Researcher: The target is a phosphotyrosine protein phosphatase I domain-containing protein from Clostridiaceae.

Target sequence: MIGCLERFEEYRIMDQIIFVCTGNTCRSPMAEGLFRALDGEARTGLTAQSAGLFAHDGLPASENAVKAAAELGADLSQHHARQLTPEMAKEAKYLVCMTAAHYDRLVEALPWAEDKVFTLSPVDVADPFGGDLATYRACAAQLKDAVGALIGNLEKGRA

Starting nanobody: QVQLVESGGGLVQAGGTLKLSCAASGSISSFNRMAWYRQAPGKQRELVASITSSGSTNYADSVKGRFTISKDNAENTLYLRMNSLKPEDTAVYYCKARNGRGIFGDKYWGQGTQVTVSS

A model of the two together, with the target as the first chain:
């Protein structure tokens, strides 16, 4: 059965896209969730994950990030923050940062990974931390547009 | 459209020195990052050294202290000075330039120059 072999080979190749911010409780969990909500995994063949440059492992996504993402169809209720490790970066196909500062810090820390580190868009995604729900809604809307554009471009093979 | 052309490769004895050049057909001052990569036979292409528009440099651990990346904006040229060469440095060396940090930003590669280090 050719179909059985084809499914088996597809499962052997698991490419990852990792969204990166500072704490992995606000911006990058929202980007990850929105990538999945826009059917990005099926459309691109990439498995979405997120991590932080200075994260406390296990922390949930912030309450306002969960609320704002849920309004756009992304479920962050089971999110657990993760510190980005060199091993995760090695396995990733793409490391996508929320800001130019994240990009610079990541490339400085892991210079061998430079060719797979990018920013999500030319416009930085401002840190919503400490802001009200309206601030998180604006952040989530910005992320949805940028992630949507990213998925569309990856789908066409422009990378 | 910028072209990158590498030169300065060749055959050298272990412990020797080479200086690679990467001439650009246009201004390099606008690139936010330029780099040297290398690829040995049967191996993946790996980063050797990079330099930002502000002059910040990074090096692979295997070459740190032996190689120096630099650029000359007036001559539109990127350099790699390679000291204390070892046989494991044998590879094709490629120049790369990036304009911006986006996944779909402009990326330019040279055609490569061969470096062979004999024992």
């Amino acid at each position: 059965m050719i179909g059985c072999l084809e499914r088996f080979e597809e499962y052997r190749i698991m490419d990852q896209i990792i969204f990166v911010c500072t704490g992995n409780t606000c911006r990058s969990p929202m980007a990850e969730g929105l990538f999945r909500a826009l059917d990005g995994e099926a459309r691109t063949g990439l498995t979405a994950q997120s991590a932080g440059l200075f994260a406390h492992d296990g922390l949930p996504a912030s309450e306002n990030a969960v609320k704002a993402a849920a309004e756009l169809g992304a479920d962050l209720s089971q999110h657990h923050a993760r510190q980005l490790t060199p091993e995760m970066a090695k396995e990733a196909k793409y490391l996508v940062c929320m800001t130019a500062a994240h990009y610079d810090r990541l490339v400085e820390a892991l210079p061998w990974a430079e060719d797979k580190v990018f920013t999500l868009s030319p416009v930085d995604v401002a840190d919503p931390f400490g802001g009200d729900l309206a601030t998180y809604r604006a952040c989530a809307a910005q992320l949805k547009d940028a992630v949507g554009a990213l998925i569309g471009n990856l789908e066409k093979g422009r990378a | 459209q910028v072209q990158l052309v590498e030169s300065g490769g060749g055959l050298v004895q272990a412990g020797g020195t080479l200086k690679l050049s990467c001439a650009a057909s246009g201004s390099i001052s606008s690139f936010n990052r330029m780099a040297w990569y290398r690829q040995a036979p049967g191996k993946q292409r790996e980063l050797v050294a990079s330099i930002t528009s502000s002059g910040s440099t990074n090096y692979a651990d295997s070459v740190k202290g032996r190689f120096t990346i630099s650029k000359d904006n007036a001559e539109n040229t990127l350099y790699l000075r390679m000291n204390s060469l070892k046989p494991e440095d044998t590879a094709v060396y490629y120049c790369k330039a990036r304009n911006g940090r986006g996944i779909f930003g402009d990326k330019y590669w040279g055609q490569g120059t061969q470096v062979t280090v004999s024992s």

Modeller: All structures and binding effects here are a model's predictions, presumably sensible estimates, but not measurements.

Researcher: Numbering each chain sequentially, judge the nanobody with lysine in place of Arg98 and tyrosine in place of Ile103, both in CDR3: does predicted binding drop?

Modeller: Yes, it drops. Arg98 originally lies against the target's Phe118, and Ile103 against Tyr94, Phe118, Leu150 and Ala159. The variant has no reliable placement, so neither substitution can be singled out. The starting design remains the template.

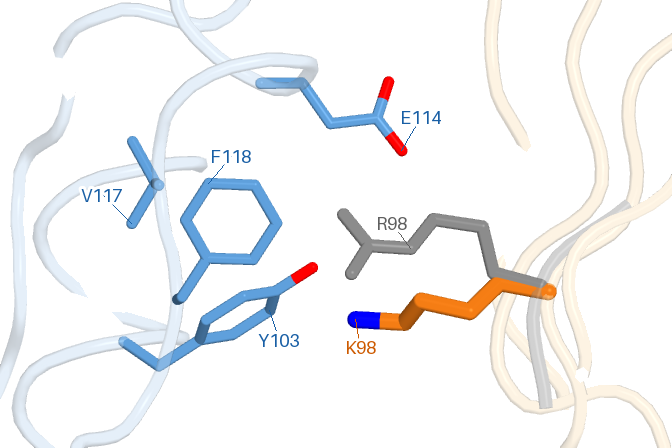
Lysine in place of Arg98, overlaid on the earlier pose near target Tyr103, Glu114, Val117 and Phe118, with the old side chain gray, the new orange and the target blue. Throughout, dashed lines are the polar contacts of just the one model drawn; some don't hold up in repeat predictions, and the text doesn't count them.

Researcher: Are tyrosine in place of Ser50, in CDR2, and methionine in place of Gly102, in CDR3, predicted to harm or help the complex?

Modeller: Neither; roughly neutral. Both original residues only graze the target. Tyr50 reaches its Pro111 and Met102 its Leu120, Ser121 and Pro122, but the binder's Phe104 loses Leu150, Arg158 and Ala159, perhaps cancelling the benefit. The template stands.

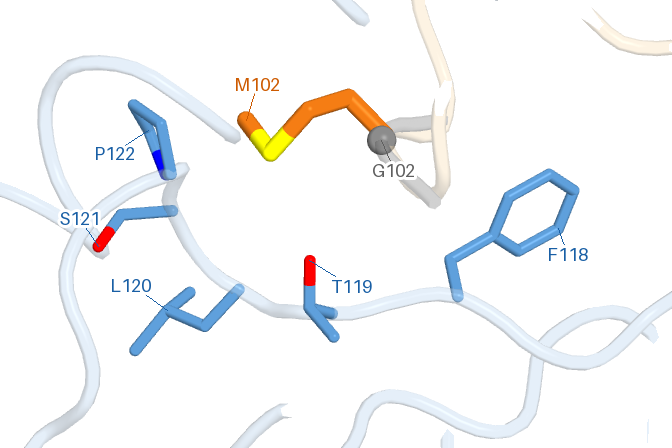
Methionine in place of Gly102, beside target residues Phe118 to Pro122.

Researcher: Label lysine in place of Ser56, in CDR2, with serine in place of Asn99, in CDR3, as a predicted gain, loss or neutral.

Modeller: Gain, and both enter the template. Ser56 has no stable contact, whereas the long, positive lysine forms a salt bridge with the target's helical Glu108. That is the likelier cause, since position 99 makes no lasting contact either way.

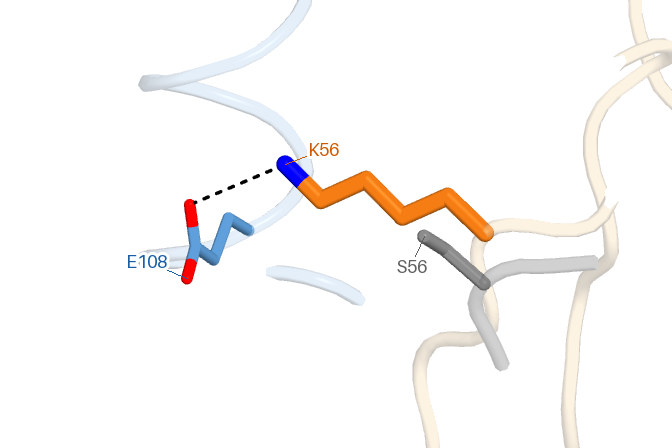
Lysine in place of Ser56, with target Glu108.

Researcher: Judge tryptophan in place of Arg33, in CDR1, with leucine in place of Arg101, in CDR3: does modelled binding fall?

Modeller: Yes, steeply, and the template stays. Arg33 hydrogen-bonds to the target's Tyr103 and touches Val107 and Glu114. Arg101 rests on its Ala100, Tyr103 and Thr119, pairs with Asp104 and bonds backbone to backbone with Thr119. The variant's position is uncertain, but losing two positive charges may suit this acidic surface poorly.

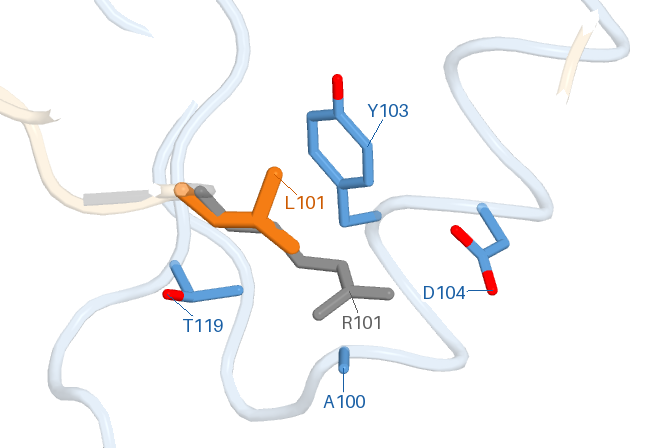
Leucine in place of Arg101, with target Ala100, Tyr103, Asp104 and Thr119.

Researcher: In CDR3, are glycine in place of Lys96, isoleucine in place of Arg101 and methionine in place of Phe104 expected to harm or help?

Modeller: Harm, greatly, so none is kept. They remove the side chains bridging to the target's Glu114 and Asp104, and a ring lying along its Leu150, Asn153 and Leu154. No trustworthy complex emerges to apportion the blame.

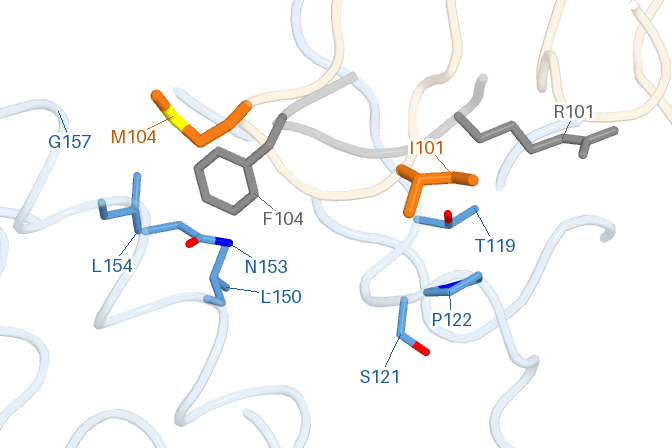
Isoleucine in place of Arg101 and methionine in place of Phe104, with target residues including Thr119, Leu150, Asn153 and Leu154.

Researcher: How would you label predicted binding with valine in place of Asn32, in CDR1, and leucine in place of Ile103?

Modeller: A large gain, and both join the template. Valine, like asparagine, only brushes the target's Tyr103. Leucine keeps the target's Tyr94, Phe118 and Ala159 but trades Leu150 for Leu154, and the binder's Lys107 gains a salt bridge to Asp115. Leucine branches farther from the backbone, which may fit this hydrophobic patch better, though valine could contribute.

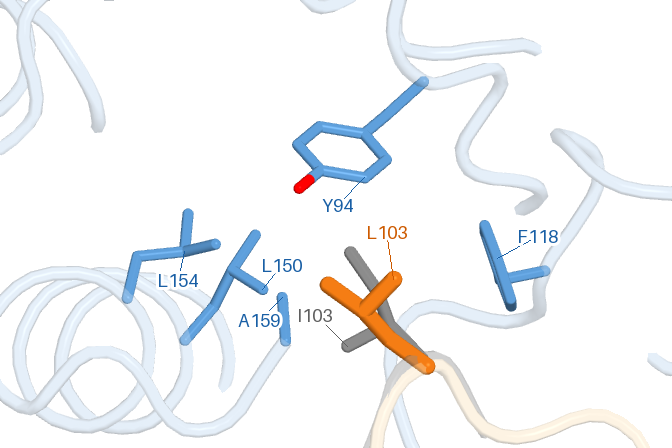
Leucine in place of Ile103, with target Tyr94, Phe118, Leu150, Leu154 and Ala159.

Researcher: Judge lysine in place of Arg33 with isoleucine in place of Leu103: does computed binding drop?

Modeller: Yes, sharply; the template is unchanged. Lys33 forms a salt bridge with the target's Glu114 but loses Val107, while isoleucine exchanges Leu154 and Ala159 for Leu150. The binder's Arg98 loses its hydrogen bond to Glu114's backbone, and Lys107 its bridge to Asp115. This fits a preference for leucine without isolating it.

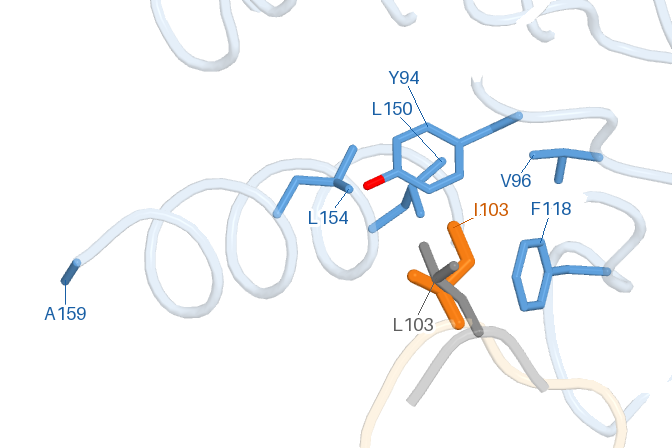
Isoleucine in place of Leu103, with target residues including Tyr94, Phe118, Leu150 and Leu154.

Researcher: Are alanine in place of Arg33 and tyrosine in place of Arg101 harmful or helpful in the prediction?

Modeller: Very harmful, and both are dropped. Alanine appears too short to reach the target's Val107 and Glu114. Tyrosine retains the target's Tyr103 and the Thr119 backbone bond, but gives up Ala100 and the Asp104 salt bridge. The binder's Leu103 and Phe104 also leave Ala159.

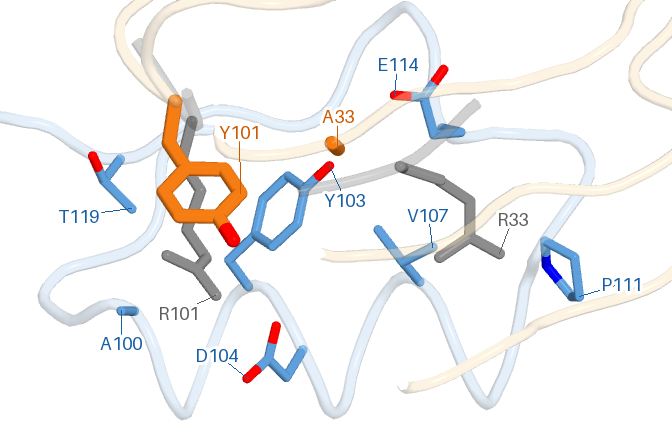
Tyrosine in place of Arg101 and alanine in place of Arg33, with target residues including Tyr103, Asp104, Val107 and Glu114.

Researcher: In CDR2, label serine in place of Thr52 with leucine in place of Asn58: predicted gain, loss or neutral?

Modeller: Gain, and the template takes both. Position 52 has no consistent contact before or after. Asn58 meets the target's Pro111, while leucine also covers Val107, and the binder's framework Leu47 picks up Trp112. Better burial of nonpolar surface is a plausible explanation.

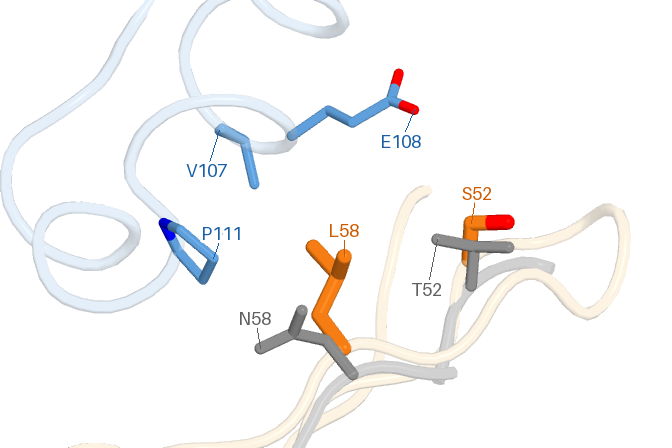
Leucine in place of Asn58 and serine in place of Thr52, with target Val107, Glu108 and Pro111.

Researcher: Judge methionine in place of Leu103 with isoleucine in place of Phe104: does predicted binding weaken?

Modeller: No, it holds steady, and the template stays. Flexible methionine keeps leucine's contacts and adds the target's Leu150. Isoleucine retains only Asn153, losing Leu150 and Leu154. One substitution may compensate for the other.

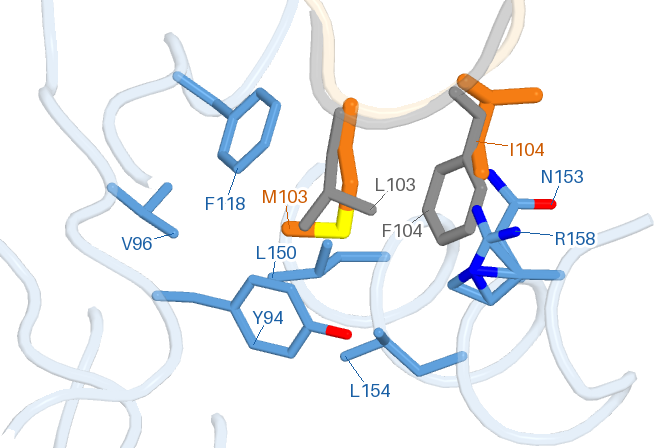
Methionine in place of Leu103 and isoleucine in place of Phe104, with target residues including Phe118, Leu150, Asn153 and Leu154.

Researcher: Would tyrosine in place of Arg101 with leucine in place of Phe104 harm or help the modelled complex?

Modeller: Harm, so neither is adopted. Tyrosine preserves arginine's packing and backbone bond but cannot form a salt bridge with the target's Asp104. Leucine reaches only Asn153, and the binder's Arg33 loses Val107. Both the missing charge and the thinner hydrophobic cover could matter.

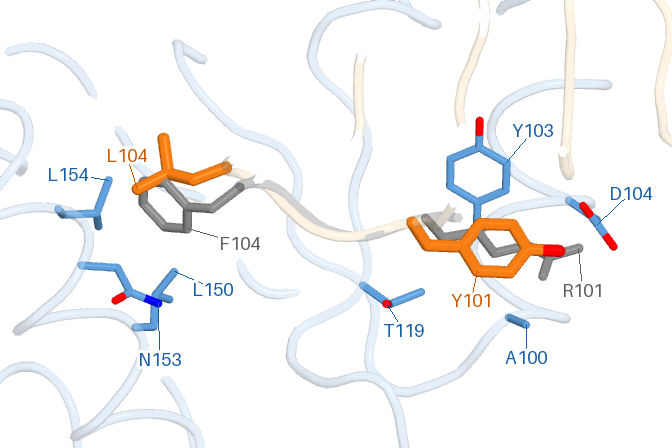
Tyrosine in place of Arg101 and leucine in place of Phe104, with target residues including Asp104, Thr119, Leu150 and Asn153.

Researcher: Which label does the prediction give phenylalanine in place of Arg98 with leucine in place of Phe104?

Modeller: A large loss, leaving the template intact. By now Arg98 lies against the target's Tyr103 and Phe118, forms a salt bridge with Glu114, and hydrogen-bonds to Tyr103 and the backbones of Glu114 and Val117. A phenyl ring cannot supply those polar bonds, and the binder's Phe104 is gone too. With no dependable placement, the cause remains an inference.

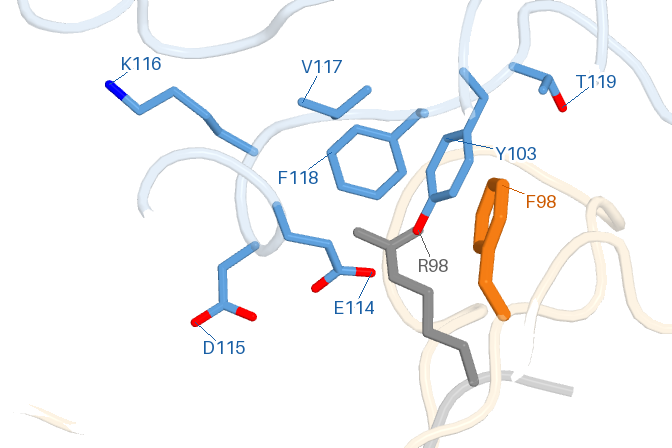
Phenylalanine in place of Arg98, with target residues including Tyr103, Glu114, Val117 and Phe118.

Researcher: Judge aspartate in place of Val32 with histidine in place of Phe104: is binding expected to drop?

Modeller: Yes, it drops, and the template stands. Aspartate, like valine, just skims the target's Tyr103. The more polar histidine keeps Asn153 but loses both leucines, which probably costs hydrophobic burial. The binder's Leu103 gains Leu150, but Arg33 loses Val107 and Arg101 loses Ala100.

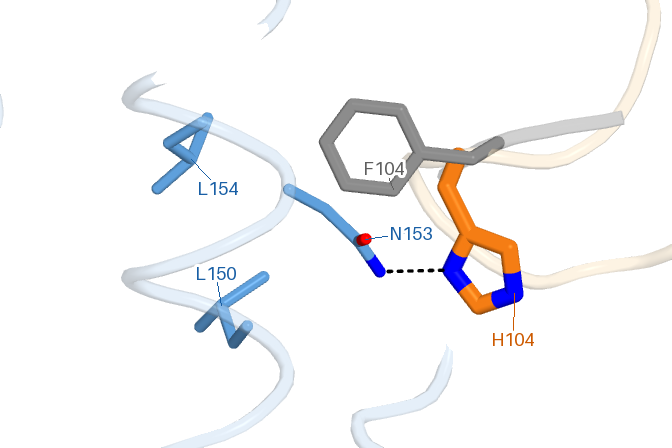
Histidine in place of Phe104, with target Leu150, Asn153 and Leu154.

Researcher: Are phenylalanine in place of Val32 and serine in place of Lys107, in CDR3, predicted to be harmful or helpful?

Modeller: Strongly harmful; neither is kept. Phe32 makes fuller contact with the target's Tyr103, but serine forfeits lysine's Asp115 salt bridge and Phe118 contact. The binder's Leu103 gains Leu150, while Arg33 loses Val107 and Glu114, and Leu47 loses Trp112. The lost charge, the added bulk or both may be responsible.

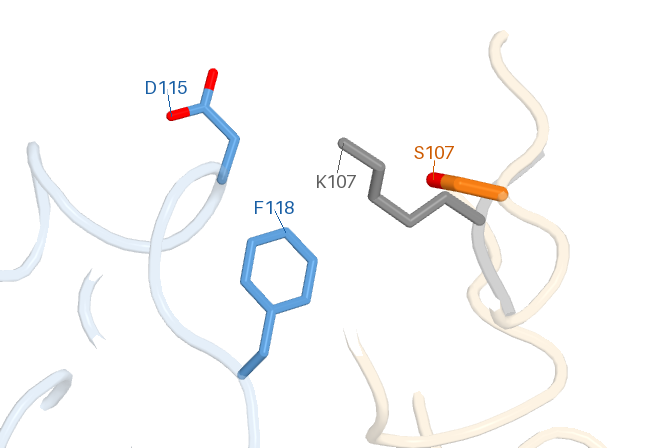
Serine in place of Lys107, with target Asp115 and Phe118.

Researcher: Label the predicted effect of proline in place of Thr57, in CDR2, with threonine in place of Gly102 and aspartate in place of Gly105.

Modeller: Gain, and all three are carried forward. Positions 57 and 105 stay without firm contacts, while Thr102 settles against the target's Ser121 and Pro122, beyond glycine's reach. However, the binder's Lys56 packs less against Glu108, Leu58 loses Pro111, and Arg101 loses its Asp104 salt bridge. Contacts alone don't explain the improvement; stiffer loops might contribute.

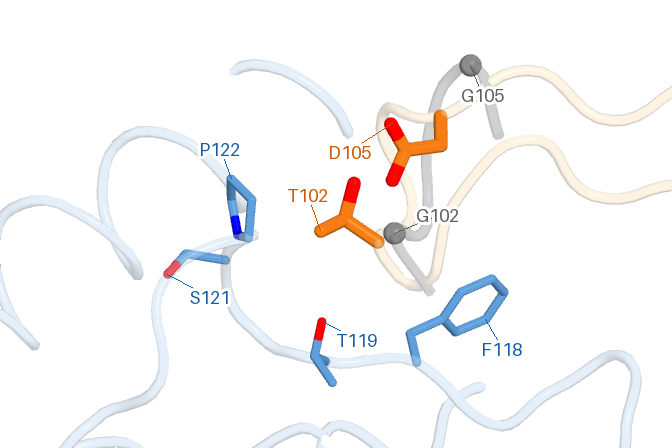
Threonine in place of Gly102 and aspartate in place of Gly105, with target Phe118, Thr119, Ser121 and Pro122.

Researcher: Which design is best overall?

Modeller: That one, with a confidently modelled interface and much better predicted binding than the start. It carries Val32, Ser52, Lys56, Pro57, Leu58, Ser99, Thr102, Leu103 and Asp105.

Final sequence: QVQLVESGGGLVQAGGTLKLSCAASGSISSFVRMAWYRQAPGKQRELVASISSSGKPLYADSVKGRFTISKDNAENTLYLRMNSLKPEDTAVYYCKARSGRTLFDDKYWGQGTQVTVSS

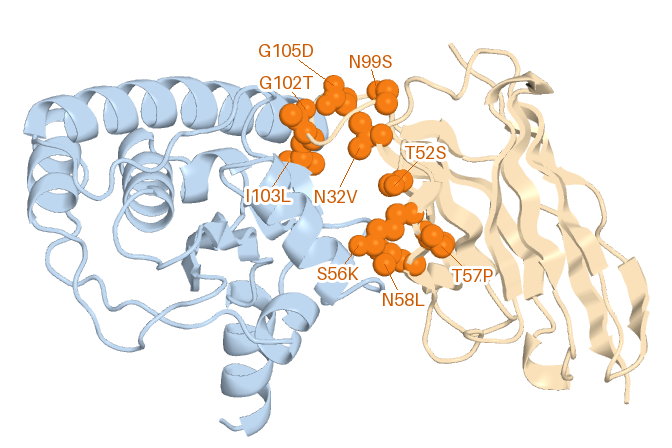
The final complex, with the target pale blue, the binder pale orange and side chains that differ from the start as orange spheres.

Researcher: What does this target want from a binder?

Modeller: The predictions favor positive side chains facing its acidic residues: the binder's Arg33, Lys96 and especially the extensively bonded Arg98 around Glu114, and Lys56 at Glu108. Arginine is also favored at binder position 101, along the target's Ala100, Tyr103 and Thr119, although its salt bridge appears dispensable.

They also favor hydrophobic cover: the binder's Leu103 on Tyr94, Phe118 and Leu154, Phe104 on Leu150 and Asn153, Leu58 on Val107, and Leu47 on Pro111 and Trp112. Methionine at 103 with isoleucine at 104 is tolerated, and threonine at 102 adds contact with Ser121 and Pro122.

Since substitutions always come in combination, individual preferences are tentative. Still, the predictions argue against replacing the binder's interface arginines, even with lysine, removing the charge of Lys96 or Lys107, using isoleucine or tyrosine at 103, or giving up Phe104's hydrophobic contacts without compensation.